# Reshaping a nanobody against a small CPxCG-related zinc finger protein

The surface this nanobody covers on its target, a small CPxCG-related zinc finger protein, is made of helices and neighbouring loops. It mixes alanine, valine and leucine side chains with aspartates and glutamates.

Target sequence: MPPSNPDGDEPRVPVVCPDCETTSRVPLSDLADSIERHNDQLHDGEDVAEVDPDVADSLADLVATDLGLLEEE

Starting nanobody: EVQLVESGGGLVQPGRSLTLSCAASGFTGSFYANGWYRQAPGKQRELVAAIIFYKPYYADSVKGRFTISRDNAKNSIYLQMNSLRPEDTALYYCALYDLEGYLGGGEAEYYWGQGTQVTVSS

Computed backbone of the complex, before any changes:
């Protein structure tokens, strides 16, 4: 059943900034804008903040498995 | 409006290389999942490569020969195809996978362009 509950349905991912030593949980729909805003405002447009690499790696494997490009264990 | 425009196709001899490009525009969500599909005449469309967040993935039929990459600054996706074979002949489509819909429990959606023809023949 697709979620229709607005209180907790949107998936969030951690965005890390190693220079600021911060982690923020950001909705997927805001992800690109949030990273861009942080880097523009705090790092002169340099690509410093990013999706947490460990989380990104795990999500990527999950999606790739569903798409049939990664072997299931 | 999301637009994906593929280019770089052509007629080449077996063993040669081509680089396909895809320019993306008009998207408002997360575009961290991109791929290349191909469809040969009379066959089903198949996914040959994807890059999801920072990590590339390949179908077994193209591993070691094809390389997918993405340039976020240019909103562009590339497929480097080496050691081409006649069985690689197909219409190649660039695709954008909607991660928000997928991970949020909705239906998976792809956006794709008109395709670019690759023909590998003597």
């Amino acid at each position: 059943m697709p979620p229709s509950n607005p209180d907790g349905d949107e998936p969030r991912v951690p965005v890390v900034c190693p220079d600021c030593e911060t982690t923020s949980r950001v909705p997927l729909s805001d992800l690109a804008d949030s990273i861009e805003r942080h880097n523009d405002q705090l790092h002169d447009g340099e690509d410093v903040a990013e999706v947490d690499p460990d989380v990104a790696d795990s999500l990527a494997d999950l999606v790739a498995t569903d798409l049939g490009l990664l072997e299931e264990e | 409006e999301v637009q994906l425009v593929e280019s770089g196709g052509g007629l080449v001899q077996p063993g040669r290389s081509l680089t396909l490009s895809c320019a993306a525009s008009g998207f408002t969500g997360s575009f961290y999942a991109n791929g290349w599909y191909r469809q040969a005449p009379g066959k089903q469309r198949e996914l040959v490569a994807a890059i999801i967040f920072y990590k590339p993935y390949y179908a077994d039929s193209v591993k070691g020969r094809f390389t997918i990459s993405r340039d976020n600054a240019k909103n562009s996706i590339y497929l480097q195809m080496n050691s081409l074979r006649p069985e690689d002949t197909a219409l190649y489509y660039c695709a954008l996978y909607d991660l928000e819909g997928y991970l949020g429990g909705g239906e998976a959606e792809y956006y794709w362009g008109q395709g670019t023809q690759v023909t590998v023949s003597s």

Every structure and binding outcome here is a computational estimate, and none has been measured. Numbering is sequential along each chain, and residues belong to the binder unless marked as the target's. Each step modifies the parent sequence, meaning the best design so far. CDR1, CDR2 and CDR3 are the nanobody's binding loops.

## Step 1: Tyr54 to Asp, Tyr57 to Lys, Leu99 to Phe

The likely effect of these replacements is that predicted binding gets far weaker. In the parent's CDR2, Tyr54 hydrogen-bonds to the backbone of target Val51, and Tyr57 lies across target Ala60, Asp61, Ala64, Leu69 and Leu70. Leu99 in CDR3 meets target Val63. The variant cannot be placed reliably, so blaming the lost tyrosine rings is only an inference.

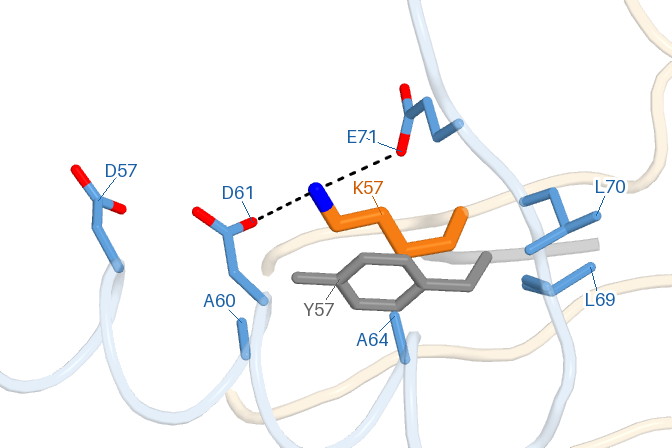
Tyr57 to Lys near target Asp61, Ala64 and Leu69, with the old side chain gray, the new one orange and target residues blue. Throughout, dashed lines are the polar contacts of just the one model drawn; the discussion ignores those that don't recur across predictions.

## Step 2: Thr28 to Arg, Ser30 to Leu, Ile52 to Leu

Here's the takeaway for this trio: predicted binding deteriorates. Thr28 and Ser30 in CDR1 only graze the target, whereas Ile52 in CDR2 sits against target Ala60, Val63 and Ala64. Leucine's different branching may fit that patch poorly, but no dependable structure shows it.

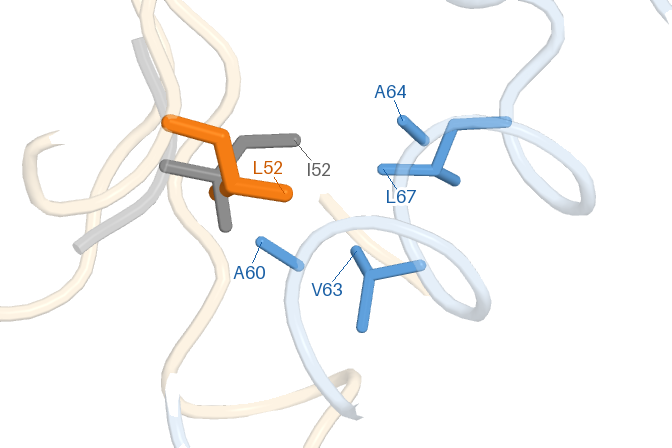
Ile52 to Leu beside target Ala60, Val63 and Ala64.

## Step 3: Phe53 to Val, Lys55 to His, Tyr58 to Ile

This form of the binder is predicted to grip the target far less tightly. In the parent's CDR2, Phe53 covers target Val51, Ala56 and Leu59, Lys55 forms salt bridges with target Asp57 and Asp61, and Tyr58 skims target Leu69. The variant's placement is uncertain, but less nonpolar bulk and less positive charge could both matter.

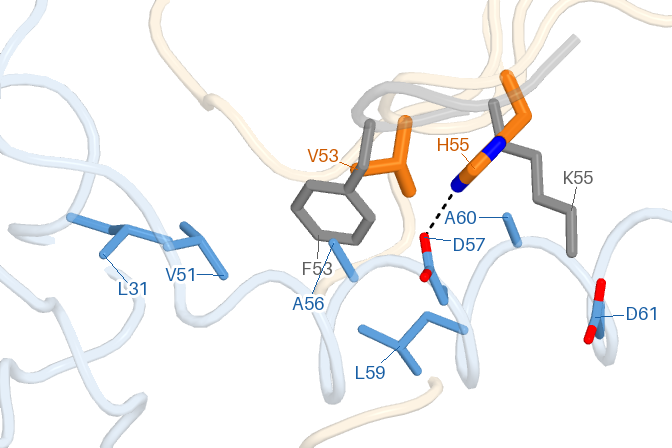
Phe53 to Val and Lys55 to His near target Val51, Asp57, Leu59 and Asp61.

## Step 4: Ile52 to Leu, Lys55 to Glu, Tyr97 to Met

The expected effect is that binding gets far weaker. Ile52 and CDR3's Tyr97 both touch target Val63 in the parent, and glutamate reverses the charge facing target Asp57 and Asp61. Repulsion is plausible, though the replacement is not isolated and the new contacts are unresolved.

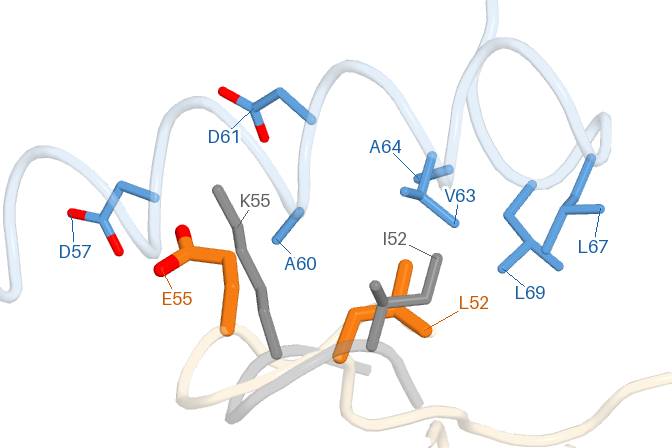
Ile52 to Leu and Lys55 to Glu near target Asp57, Asp61 and Val63.

## Step 5: Ile52 to Thr

The takeaway for Ile52 to Thr is that predicted binding deteriorates. Threonine keeps isoleucine's branching but is smaller and brings a hydroxyl to a position facing target Ala60, Val63 and Ala64. No reliable complex emerges, yet this lone replacement suggests the patch prefers a fully nonpolar partner.

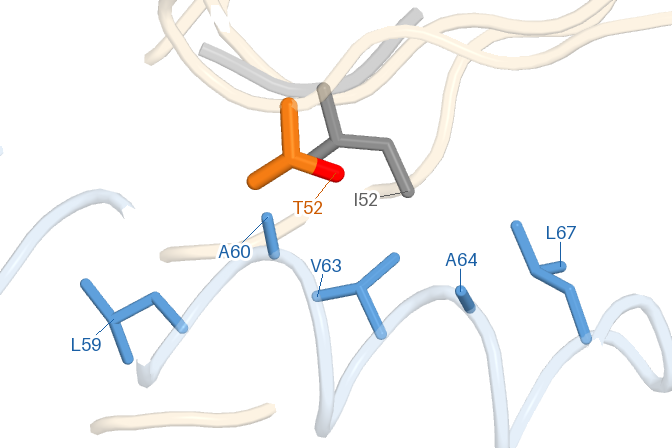
Ile52 to Thr beside target Ala60, Val63 and Ala64.

## Step 6: Ile52 to Val, Tyr57 to Trp, Tyr110 to His

This variant is modelled to hold the target less tightly. Ile52 and Tyr57 share target Ala60 and Ala64 in the parent, while Tyr110 in CDR3 just brushes target Leu67. Shrinking one neighbour and enlarging the other may spoil their fit, although the new geometry is uncertain.

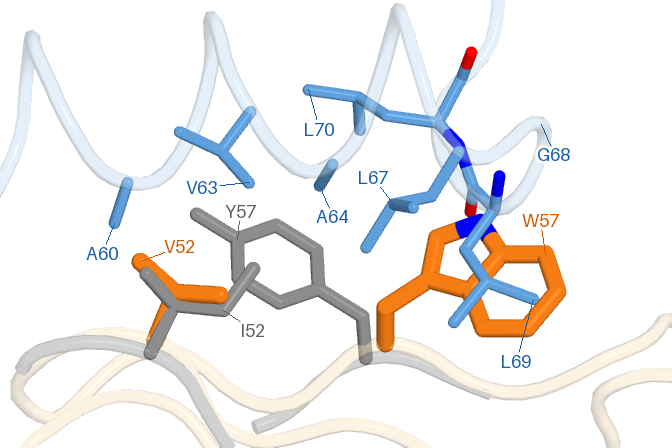
Tyr57 to Trp and Ile52 to Val, laid onto the parent's pose near target Ala60, Ala64 and Leu69.

## Step 7: Ser30 to Asn, Ala50 to Glu, Leu99 to Glu

The predicted effect of this set is much weaker binding. In the parent, Ser30 lightly touches target Leu28 and Leu31, Ala50 in CDR2 grazes target Leu69, and Leu99 rests on target Val63. Two carboxylates beside nonpolar side chains would probably be costly to strip of water, but there is no trustworthy pose to check.

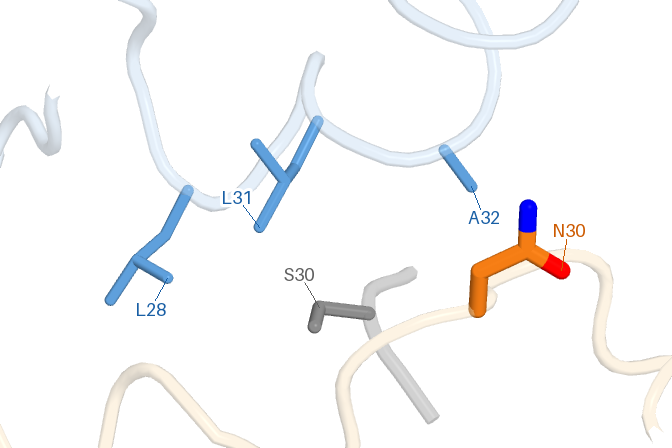
Ser30 to Asn, laid onto the parent's pose near target Leu28, Leu31 and Ala32.

## Step 8: Leu103 to Met

Here's the takeaway for Leu103 to Met: predicted binding holds about steady. This CDR3 position keeps target Leu28 and trades target Leu59 for Pro11, while the binder's Leu99 loses target Val63. Another flexible hydrophobic chain seems acceptable, but the parent sequence stays.

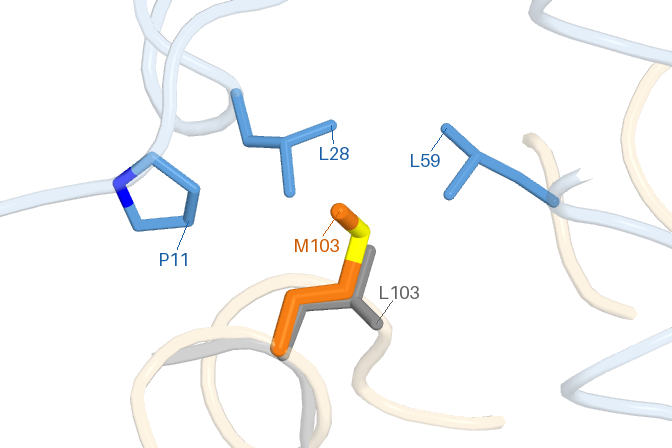
Leu103 to Met among target Pro11, Leu28 and Leu59.

## Step 9: Tyr32 to Asn

The Tyr32 to Asn form is predicted to grip less tightly. The CDR1 tyrosine leans on target Leu31, whereas asparagine finds no lasting partner. Tyr54 also loses its hydrogen bond to target Val51 and its contact with target Ala56, while Phe53 and Lys55 gain target Ala60. The disturbance apparently spreads into CDR2.

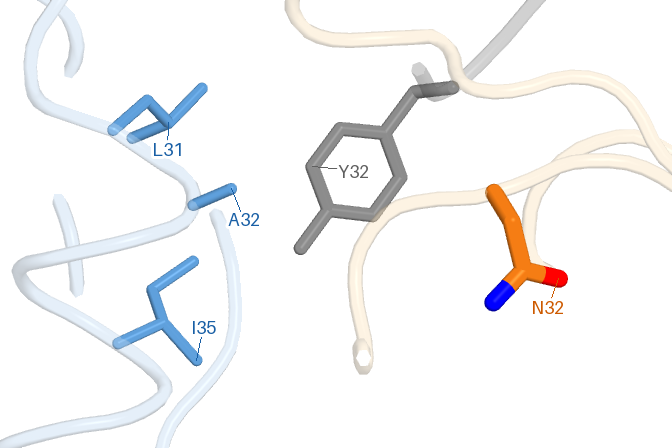
Tyr32 to Asn near target Leu31, Ala32 and Ile35.

## Step 10: Tyr57 to Phe

The expected effect of Tyr57 to Phe is that binding gets neither stronger nor weaker. The hydrogen bonds to target Ala60 and Asp61 vanish with the hydroxyl, but the ring still covers target Ala60, Ala64, Leu69 and Leu70. This suggests that ring packing matters more than those bonds. The parent sequence keeps tyrosine.

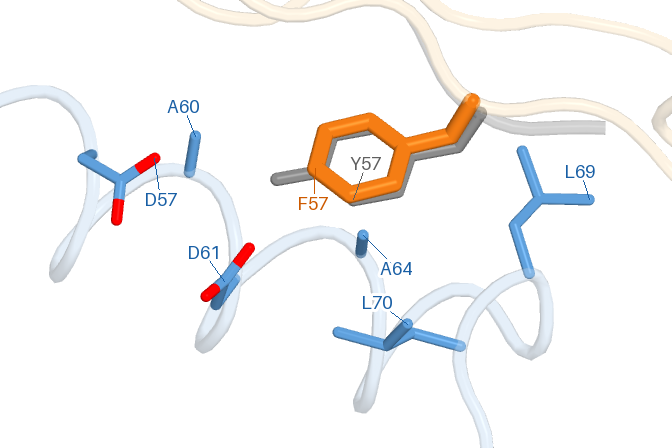
Tyr57 to Phe beside target Ala60, Asp61, Ala64 and Leu69.

## Step 11: Ser30 to Arg, Tyr54 to Lys, Gly104 to Leu

The takeaway for these replacements is that predicted binding improves. Arg30 turns a marginal contact into a salt bridge with target Asp33. Lys54 gives up tyrosine's hold on target Val51 and Ala56 to pair with target Glu50. In CDR3, where glycine hardly reaches target Pro11, Leu104 settles against target Leu28 and Ser29. Complementary charge and added packing may both contribute, and all three replacements enter the parent sequence.

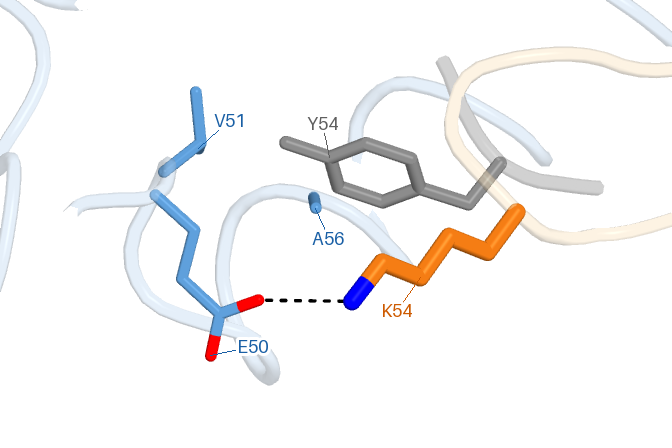
Tyr54 to Lys near target Glu50, Val51 and Ala56.

## Step 12: Ala33 to Ile, Tyr97 to Thr, Glu100 to Val

This form of the binder is predicted to grip more tightly. Ile33 in CDR1 reaches target Leu67, which alanine does not. Val100 in CDR3 exchanges a hydrogen bond to the backbone of target Ala32 for packing against target Leu28, and Tyr102 gains target Leu67. Position 97 has no steady contact in either this parent or the variant. Better coverage of the leucines is a reasonable explanation, and the whole set is carried forward.

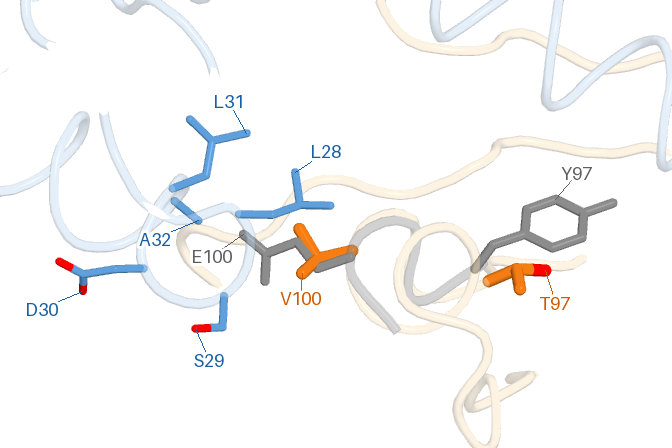
Glu100 to Val and Tyr97 to Thr with target Leu28, Ser29 and Ala32.

## Step 13: Gly29 to Ile, Phe31 to Leu, Tyr57 to Val

The computed effect here is that binding gets weaker. In CDR1, Ile29 finds no stable partner, and Leu31 keeps only target Ala32 where phenylalanine also reaches target Leu31 and Ile35. Val57 retains target Ala64 and Leu69 but loses target Ala60 and Asp61. New contacts elsewhere apparently cannot offset the missing rings.

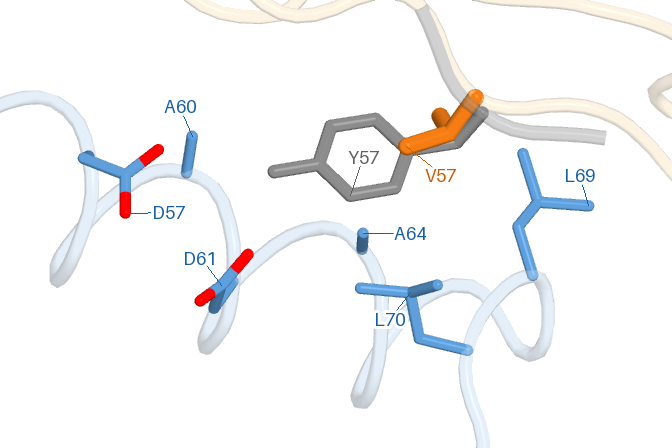
Tyr57 to Val near target Ala60, Asp61, Ala64 and Leu69.

## Step 14: Gly29 to Val, Ile52 to Phe, Leu99 to Tyr

Here's the takeaway for this combination: modelled binding deteriorates. Val29 makes no lasting contact, Phe52 swaps target Ala64 for Leu59, and Tyr99 leaves target Val63 for target Leu28 and Leu31. Despite gains elsewhere, Phe31 loses target Leu31 and Ile33 loses target Leu67, so the larger rings may be displacing their neighbours.

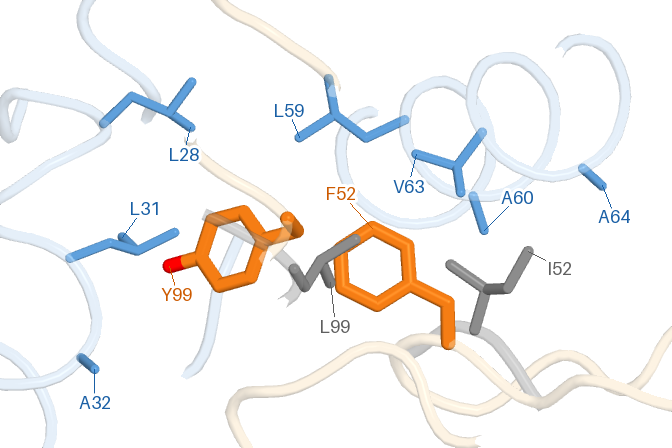
Ile52 to Phe and Leu99 to Tyr among target Leu28, Leu31, Leu59 and Val63.

## Step 15: Gly29 to Met, Tyr57 to Lys, Tyr102 to Asn

This version is expected to grip far less tightly. Met29 has no steady partner. Lys57 forms a salt bridge with target Asp61 but loses target Ala60. Tyr102 lies on target Val63, Asp66 and Leu67 and hydrogen-bonds to that aspartate, whereas asparagine scarcely reaches them. A new charge pair seems unable to repay the lost aromatic packing.

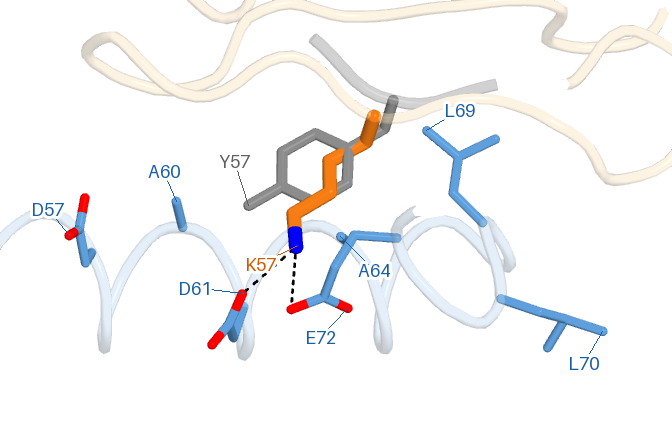
Tyr57 to Lys beside target Asp61, Ala64 and Leu69.

## Step 16: Gly29 to Asn

The likely effect of Gly29 to Asn is that predicted binding gets stronger. Glycine only skims target Ala32 and Glu36, while asparagine rests against that glutamate and hydrogen-bonds to it. An amide can donate to a carboxylate, which may explain why it engages where isoleucine, valine and methionine do not. Asn29 joins the parent sequence.

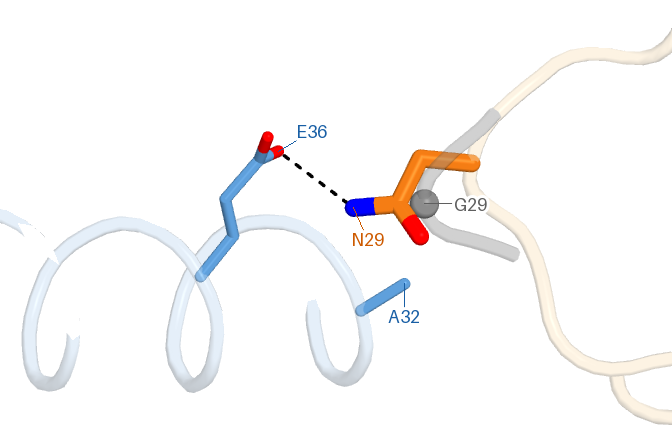
Gly29 to Asn beside target Ala32 and Glu36.

## Step 17: Tyr57 to Val, Leu99 to Phe, Tyr102 to Ile

The takeaway for this set is that predicted binding deteriorates sharply. Val57 holds only target Leu69, Phe99 moves from target Val63 to target Leu28 and Leu31, and Ile102 keeps its packing but loses the hydrogen bond to target Asp66. Asn29 also loses its bond to target Glu36, and Phe31 its contact with target Leu31. The cost may be shared among these losses.

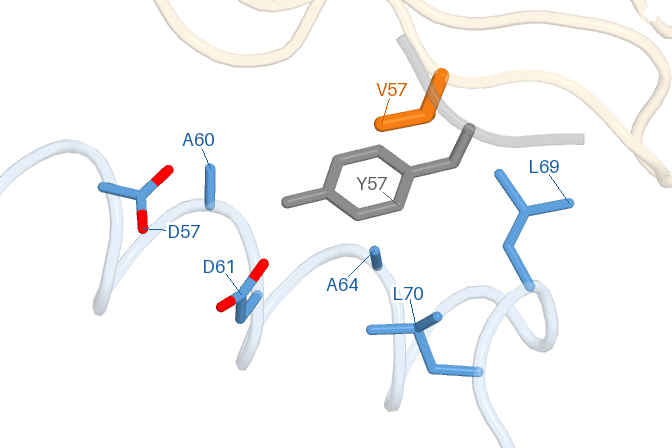
Tyr57 to Val near target Asp61, Ala64 and Leu69.

## Step 18: Leu104 to Asn

The Leu104 to Asn form is predicted to hold the target less tightly. Both side chains touch target Leu28, so that contact alone does not explain the result. A polar amide may be a poorer partner for leucine, and Leu99 also slips off target Val63.

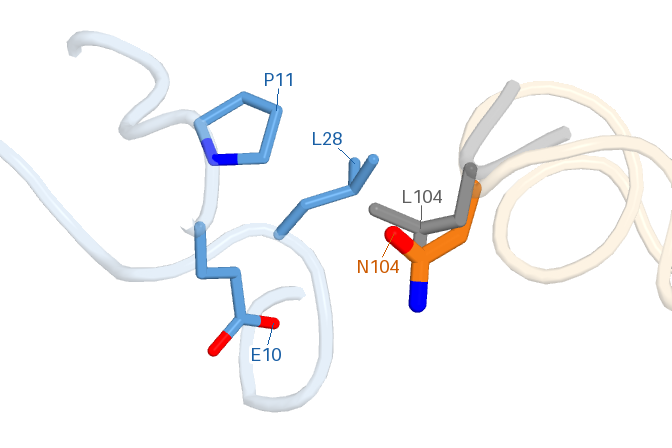
Leu104 to Asn near target Glu10, Pro11 and Leu28.

## Step 19: Phe31 to Gln

The expected effect of Phe31 to Gln is that binding gets weaker. The ring covers target Leu31, Ala32 and Ile35, which glutamine merely brushes. Leu104 picks up target Pro11, but that seemingly fails to replace the lost hydrophobic contact.

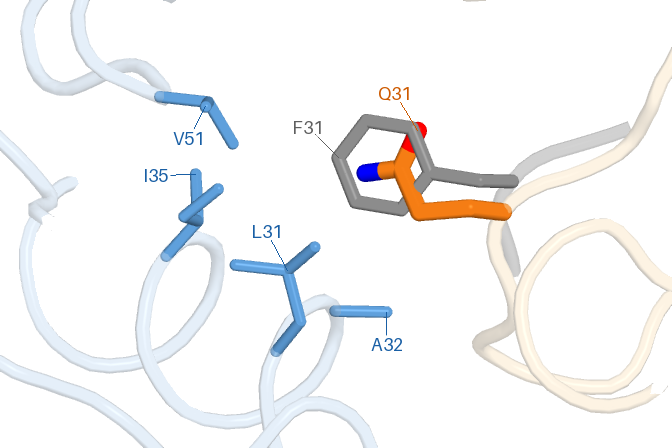
Phe31 to Gln beside target Leu31, Ala32 and Ile35.

## The resulting design

The best design is the parent sequence from step 16, predicted to bind far better than the starting nanobody. It carries Gly29 to Asn, Ser30 to Arg, Ala33 to Ile, Tyr54 to Lys, Tyr97 to Thr, Glu100 to Val and Gly104 to Leu. Its interface is modelled with confidence, although the salt bridges of Arg30 and Lys54 are no longer among its contacts.

Final sequence: EVQLVESGGGLVQPGRSLTLSCAASGFTNRFYINGWYRQAPGKQRELVAAIIFKKPYYADSVKGRFTISRDNAKNSIYLQMNSLRPEDTALYYCALTDLVGYLLGGEAEYYWGQGTQVTVSS

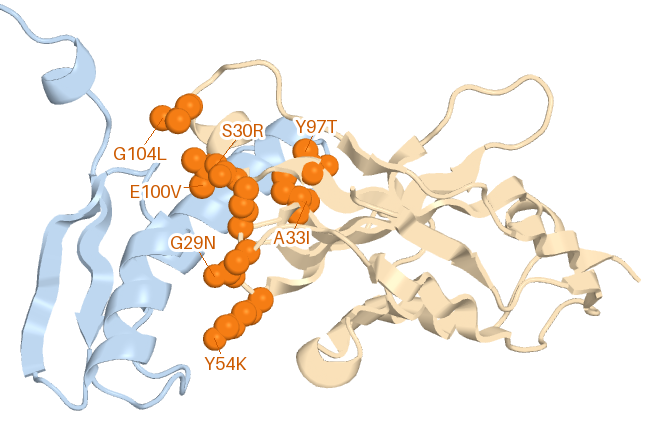
The final complex, with the target pale blue, the binder pale orange and side chains that differ from the start as orange spheres.

## What this target wants from a binder

The predictions favor broad nonpolar coverage. Ile33, framework Leu47, Ile52, Phe53, Tyr57, Leu99 and Tyr102 cover the target helix from Ala56 to Leu67 and its flanking loops. Position 57 does about equally well with tyrosine or phenylalanine. Phe31 supplies a ring for target Leu31, Ala32 and Ile35, and position 32 fares better as tyrosine than asparagine. Val100, Leu103 and Leu104 gather around target Leu28, with methionine tolerated at 103.

Polar groups are favored where they meet acids: a hydrogen-bond donor at 29 for target Glu36, and probably a positive charge at 55 for target Asp57 and Asp61.

Single replacements argue against polar side chains at 31, 52 and 104. Less directly, combined replacements argue against acids at 50, 54, 55 and 99, reshaping Ile52, putting rings at 99, and removing them at 53, 57 or 102.